Researcher: The target is an RNA-binding protein from Bacteroidales, possibly a single domain of it.

Target sequence: MRRKNTEQIGDIIMQFLRSEGLETPLNQYRLIEAWKDVLGQDIGKYTGEMFIKNQTLHVQIKSSVLKQDLMMSRSNIIKRLNEYVKANVITEIIFH

Starting minibinder: MSPEDREMKELLIAAIIVEAIRLRRAGMSLLDAIEEAKAKYGGDELTDDEVAILARQVKHWSQ

Here is the predicted structure of the unmutated complex.
């Protein structure tokens, strides 16, 4: 056995994803799903619609005070989300 | 859920997104494209939250 099965499957999956153009959609989905994990469970009750377009994460935040606090931490949030995914998925966040 | 199950679900969702975008560009409505792509890849067990995420990605990438 050359490597653990998980590493071998991961390599095959990554090669397939690149050949099918799936790597970017996968990483974008993982980043959006990571929002609560990175920001904390309580963020979910203040978070509305989320989507990624043009390397920008769009996030609806239902509280003006929280929105301002998150805007001040924007760079740190970008870094943490990208680190979670292990890819440079977004370069900007827009809060709505 | 096991790490393998999570990875397979994430791959499934990515495949559904790509297929639904293709169907949208071929003229299918947003709802029909998502349902057809889900049927193709067996996405019946996705949660409402997972479907909402993929639908928003399909909408914004296929505009």
């Amino acid at each position: 056995m050359r490597r653990k099965n998980t590493e071998q499957i991961g390599d095959i999956i990554m090669q397939f994803l690149r050949s099918e153009g799936l790597e970017t959609p996968l990483n974008q989905y993982r980043l959006i799903e990571a929002w609560k994990d990175v920001l904390g469970q309580d963020i979910g009750k203040y978070t509305g619609e989320m989507f990624i377009k043009n390397q920008t994460l769009h996030v609806q935040i239902k509280s003006s005070v929280l929105k301002q606090d998150l805007m001040m931490s924007r760079s740190n949030i970008i870094k943490r989300l990208n680190e979670y995914v292990k890819a440079n998925v977004i370069t900007e966040i827009i809060f709505h | 859920m096991s790490p393998e199950d999570r990875e397979m679900k994430e791959l499934l969702i990515a495949a559904i997104i790509v297929e639904a975008i293709r169907l949208r560009r071929a003229g299918m409505s947003l709802l029909d494209a998502i349902e057809e792509a889900k049927a193709k890849y067996g996405g019946d067990e996705l949660t409402d939250d997972e479907v909402a995420i993929l639908a928003r990605q399909v909408k914004h990438w296929s505009q």

Modeller: Every complex here is a computed model, and every binding outcome is a prediction rather than a measurement.

Researcher: What does p.Leu11Asp do to the binder?

Modeller: It is expected to hurt badly. Leu11, in binder helix 1, rests against target Leu17, whereas the mutant has no reliable docked position. A carboxylate probably pays heavily for giving up water beside that hydrophobic residue.

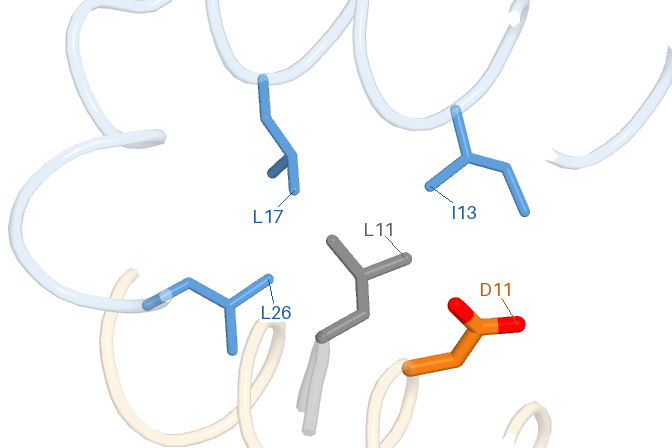
Binder p.Leu11Asp with target Ile13, Leu17 and Leu26, showing the old side chain in gray, the new in orange and target residues in blue. Throughout, dashed lines are the polar contacts of just the one model drawn; some don't hold up in repeat predictions, and the text doesn't count them.

Researcher: And p.Trp61Asp, in helix 3?

Modeller: The calculation favors it, and it becomes the current lead. Trp61 lies against target Gln28 and hydrogen-bonds to it, while Asp61 only grazes target Gln28, Ile52 and Lys53. However, binder His60 gains a backbone hydrogen bond to that lysine, so removing the bulky ring may let the helix end settle closer.

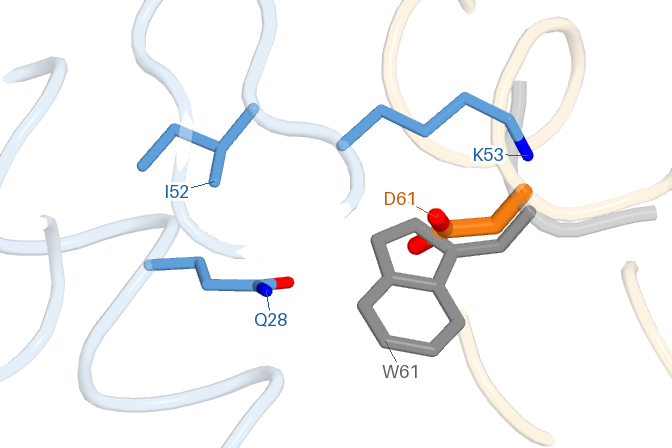
Binder p.Trp61Asp with target Gln28, Ile52 and Lys53.

Researcher: What about p.Leu11Phe, p.Ala14Ile and p.Gln57Glu together?

Modeller: That mutant scores far below the current lead and cannot be placed with confidence. Larger side chains may crowd target Leu17 and the Pro25 and Leu26 surface that binder Ala14 covers. Glutamate also lacks the amide donor with which Gln57 probably bonds to the target Ile52 backbone. No single substitution can be blamed.

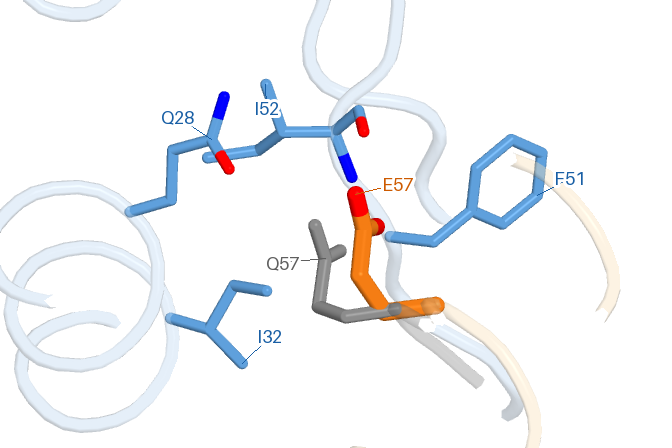
Binder p.Gln57Glu, overlaid on the earlier pose, with target Gln28, Ile32, Phe51 and Ile52.

Researcher: How does p.Ile13Lys fare?

Modeller: It is much less likely to bind, by the model. Binder Ile13 lies against target Tyr29, and with lysine no dependable complex emerges. The ring seems to suit a compact hydrophobic partner better than a flexible, charged one.

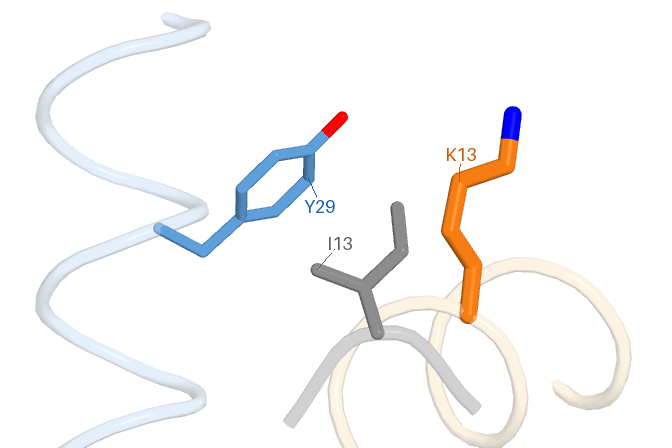
Binder p.Ile13Lys, overlaid on the earlier pose, with target Tyr29.

Researcher: What happens with p.Glu50Arg?

Modeller: It is strongly disfavored, leaving the binding mode unresolved. Binder Glu50, in helix 3, only brushes target Tyr29 in the current lead, so its contacts don't explain the drop.

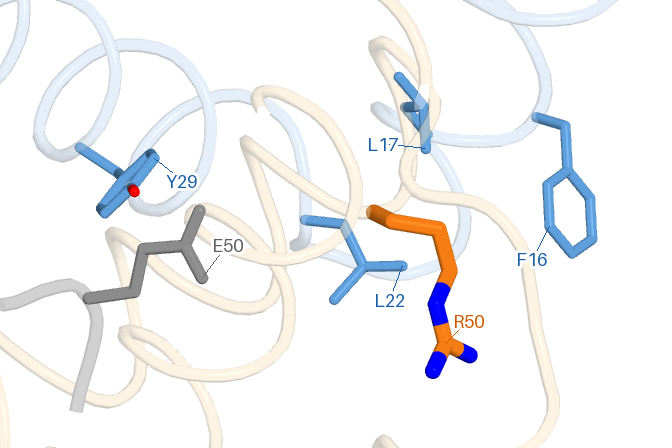
Binder p.Glu50Arg, overlaid on the earlier pose, with target Phe16, Leu17, Leu22 and Tyr29.

Researcher: And p.His60Arg?

Modeller: The model expects it to hurt severely and finds no trustworthy arrangement. Binder His60 leans on target Phe51, hydrogen-bonds to target Glu49 and makes the backbone bond to target Lys53. Arginine could in principle pair with the glutamate, but its long, charged side chain may fit this strand surface poorly.

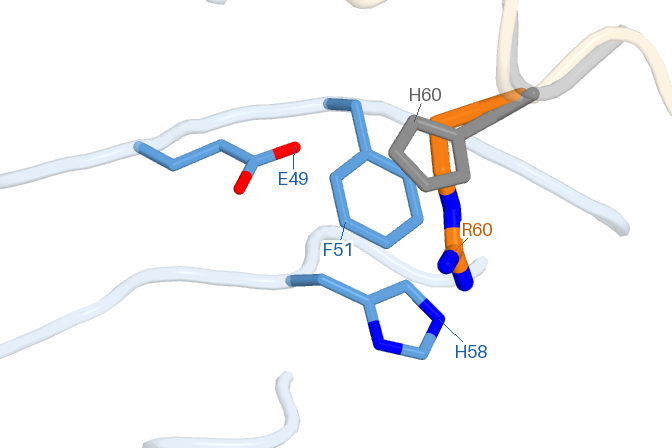
Binder p.His60Arg, overlaid on the earlier pose, with target Glu49, Phe51 and His58.

Researcher: Suppose we combine p.Leu11Met, p.Ile13Leu and p.Asp61Glu?

Modeller: The combination scores far below the current lead. Binder Met11 still meets target Leu17, Leu13 still meets target Tyr29, and Glu61 stays peripheral. Binder Glu10 even adds contact with target Leu26. The contacts don't account for the loss, but chemically conservative substitutions are evidently not always safe.

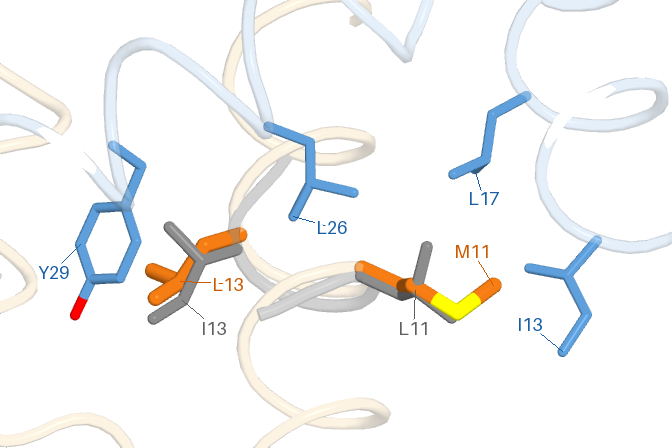
Binder p.Leu11Met and p.Ile13Leu with target Ile13, Leu17, Leu26 and Tyr29.

Researcher: What does p.Ile13Arg give?

Modeller: A mutant far less likely to bind, by the model. Isoleucine's contact with target Tyr29 gives way to an uncertain placement of the whole binder. Arginine can stack on aromatic rings, but this result and the lysine one suggest that a long cation is unwelcome here.

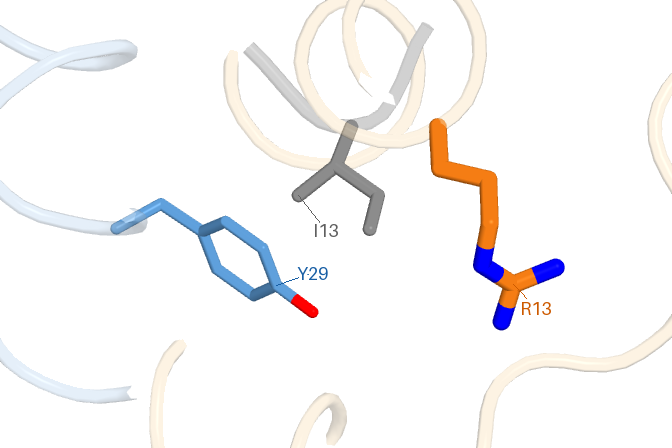
Binder p.Ile13Arg, overlaid on the earlier pose, with target Tyr29.

Researcher: How about p.Glu10Gly, p.Leu11Lys and p.Arg56Thr?

Modeller: Together they are disfavored. Glycine gives up Glu10's salt bridge to target Arg30 and most of its contact with target Tyr29. Binder Lys11 meets target Met14 instead of Leu17. Binder Thr56 keeps target Glu49 and adds Phe51, while binder Gln57 loses its hydrogen bond to target Gln28 and its contact with Ile32. The helix 1 losses are plausible causes, though not isolated.

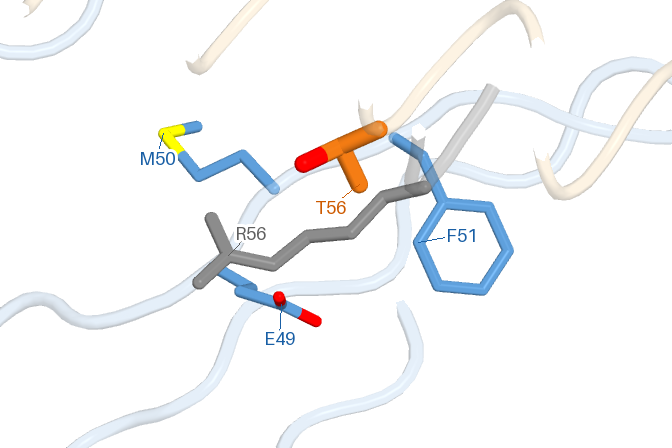
Binder p.Arg56Thr with target Glu49, Met50 and Phe51.

Researcher: And p.Arg6Lys, p.Leu11Ile and p.Ile21Thr, all in helix 1?

Modeller: This mutant scores above the current lead and replaces it. Binder Ile11 reaches target Leu26 as well as Leu17, while binder positions 6 and 21 make no lasting target contact before or after. Wider hydrophobic coverage may help, but the credit belongs to the set. The gain comes despite binder Gln57 losing its Gln28 hydrogen bond and its contacts with target Ile32 and Phe51.

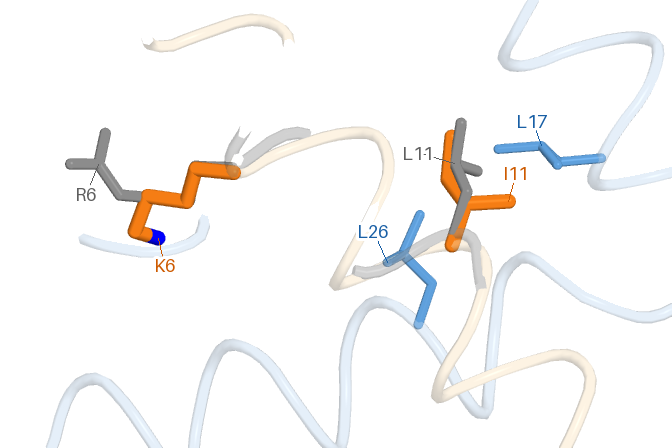
Binder p.Leu11Ile and p.Arg6Lys with target Leu17 and Leu26.

Researcher: What comes of p.Glu7Lys, p.Glu10Asn and p.Ala15Ser?

Modeller: They are expected to hurt. Neutral Asn10 keeps target Tyr29 but loses the salt bridge to target Arg30. Binder position 7 remains without a steady partner, and Ser15, like alanine, only skims target Leu22. Binder Ile11 lets go of target Leu26, although Gln57 gains contact with target Ile52. The lost charge pair is a reasonable suspect, but not the only one.

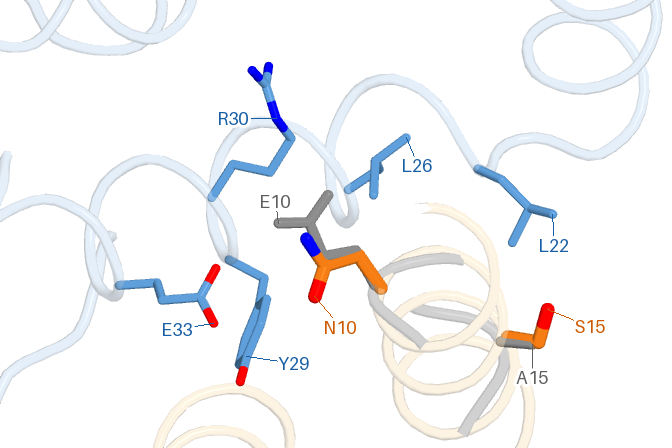
Binder p.Glu10Asn and p.Ala15Ser with target Leu22, Leu26, Tyr29, Arg30 and Glu33.

Researcher: What about p.Asp49Glu in the binder?

Modeller: It scores about level, so the current lead stays. Aspartate has no steady partner, whereas the longer glutamate forms a salt bridge with target Lys36, and binder Gln57 regains target Phe51. An exposed charge pair may barely repay the cost of shedding water and ordering flexible side chains.

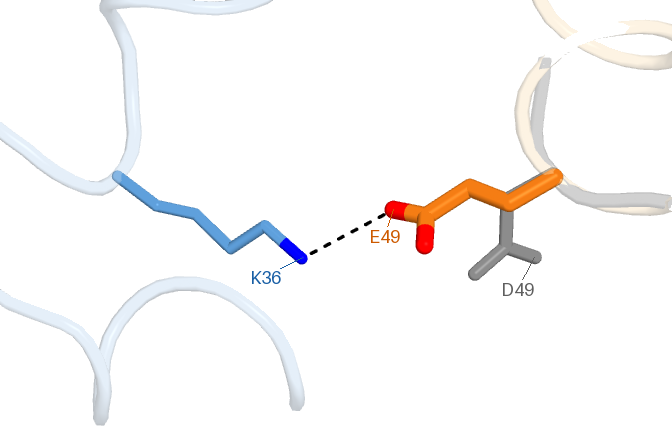
Binder p.Asp49Glu with target Lys36.

Researcher: And p.Arg56Ala, in helix 3?

Modeller: It is more likely to bind, by the model, and is carried forward. Alanine keeps arginine's contact with target Glu49. Binder Lys59 now forms a salt bridge with that glutamate, and binder Gln57 recovers target Phe51. A shorter side chain plausibly lets the helix sit more comfortably against the target strands.

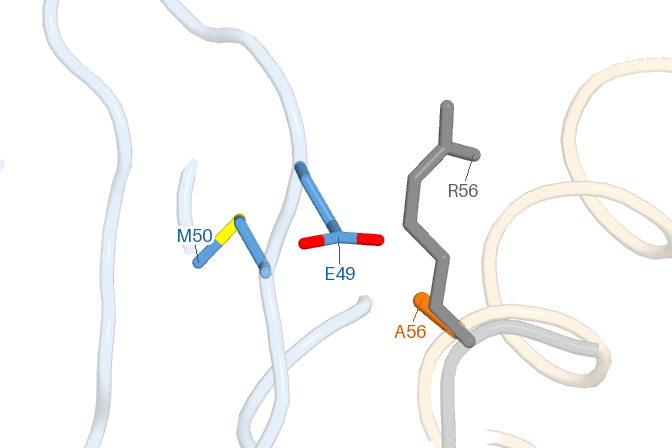
Binder p.Arg56Ala with target Glu49 and Met50.

Researcher: What if that position then takes p.Ala56Thr?

Modeller: The calculation sees little difference, and alanine stays. Threonine adds target Phe51 to the Glu49 contact, but binder Lys59 and His60 lose their salt bridge and hydrogen bond to that glutamate. These changes may cancel, suggesting that small size here matters more than any particular bond.

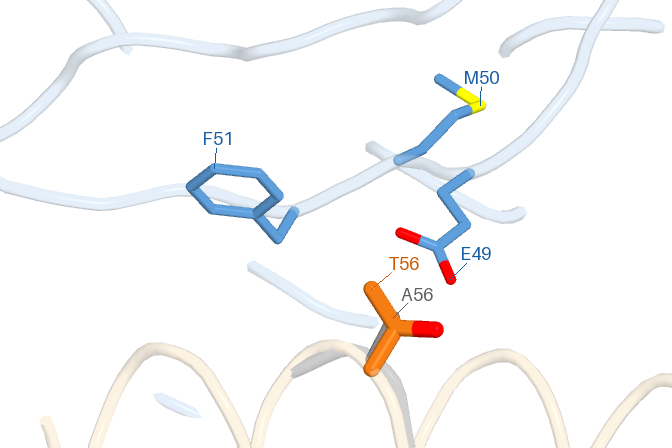
Binder p.Ala56Thr with target Glu49, Met50 and Phe51.

Researcher: How do p.Glu10Lys, p.Glu50Ala and p.Lys59Val do together?

Modeller: They are heavily disfavored, with no credible docking. Lys10 would face target Arg30 with a like charge, and Val59 cannot form the salt bridge to target Glu49. Binder Glu50 has only glancing contact with target Tyr29 and Glu33 to lose. Their separate effects are unknown.

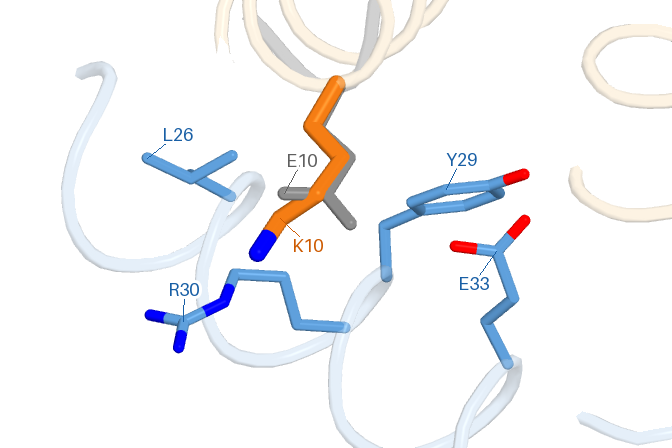
Binder p.Glu10Lys, overlaid on the earlier pose, with target Leu26, Tyr29, Arg30 and Glu33.

Researcher: What does p.His60Ile do?

Modeller: It is expected to make little difference and is not kept. Isoleucine rests against target Phe51 and Lys53 without histidine's hydrogen bonds to target Glu49 and Lys53. Nonpolar contact apparently compensates.

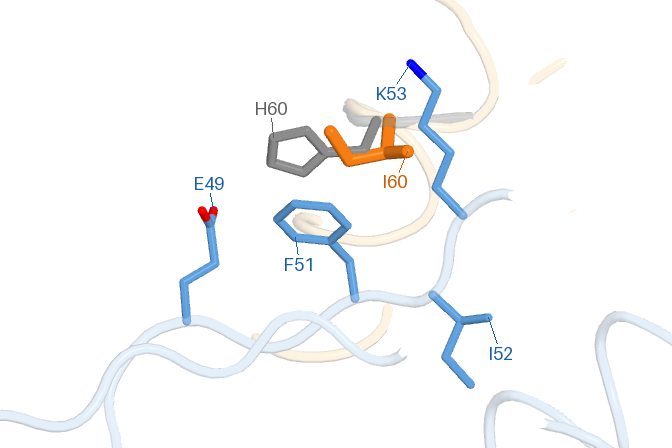
Binder p.His60Ile with target Glu49, Phe51, Ile52 and Lys53.

Researcher: And p.His60Tyr?

Modeller: It scores about even with the current lead, so histidine remains. Tyrosine preserves both hydrogen bonds and the target Phe51 contact, while lying more closely against target Glu49. The residues tolerated here are all largely uncharged and able to cover Phe51.

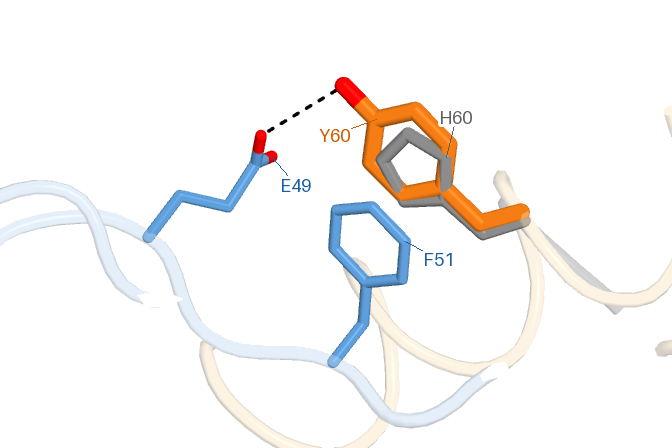
Binder p.His60Tyr with target Glu49 and Phe51.

Researcher: Which design is best overall?

Modeller: The one carrying p.Arg6Lys, p.Leu11Ile, p.Ile21Thr, p.Arg56Ala and p.Trp61Asp. It scores far above the start, with a confidently predicted interface.

Its sequence is: MSPEDKEMKEILIAAIIVEATRLRRAGMSLLDAIEEAKAKYGGDELTDDEVAILAAQVKHDSQ

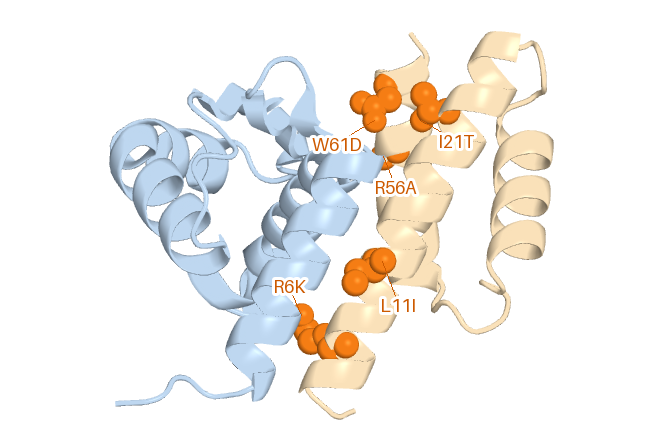
The final complex, with the target pale blue, the binder pale orange and side chains differing from the start as orange spheres.

Researcher: So what does this target want from a binder?

Modeller: On the target's helices, the predictions favor compact hydrophobic side chains. Binder Ile11 covers target Leu17 and Leu26, Ala14 and Val18 cover the patch around target Pro25, and Ile13 and Ile53 meet target Tyr29, with Ile53 also reaching Ile32. Binder Glu10 supplies a negative charge for target Arg30, though it only ever changes alongside other residues.

Along the target's strands, they favor a small residue at binder position 56, glutamine at 57 bonding to the target Ile52 backbone, and histidine, tyrosine or isoleucine at 60 against target Phe51. Aspartate is preferred to tryptophan at 61, while the salt bridge from binder Lys59 to target Glu49 appears dispensable.

The predictions argue against aspartate at binder position 11, lysine or arginine at 13, and arginine at 50, 56 or 60. They also show that an extra contact or salt bridge does not by itself improve predicted binding.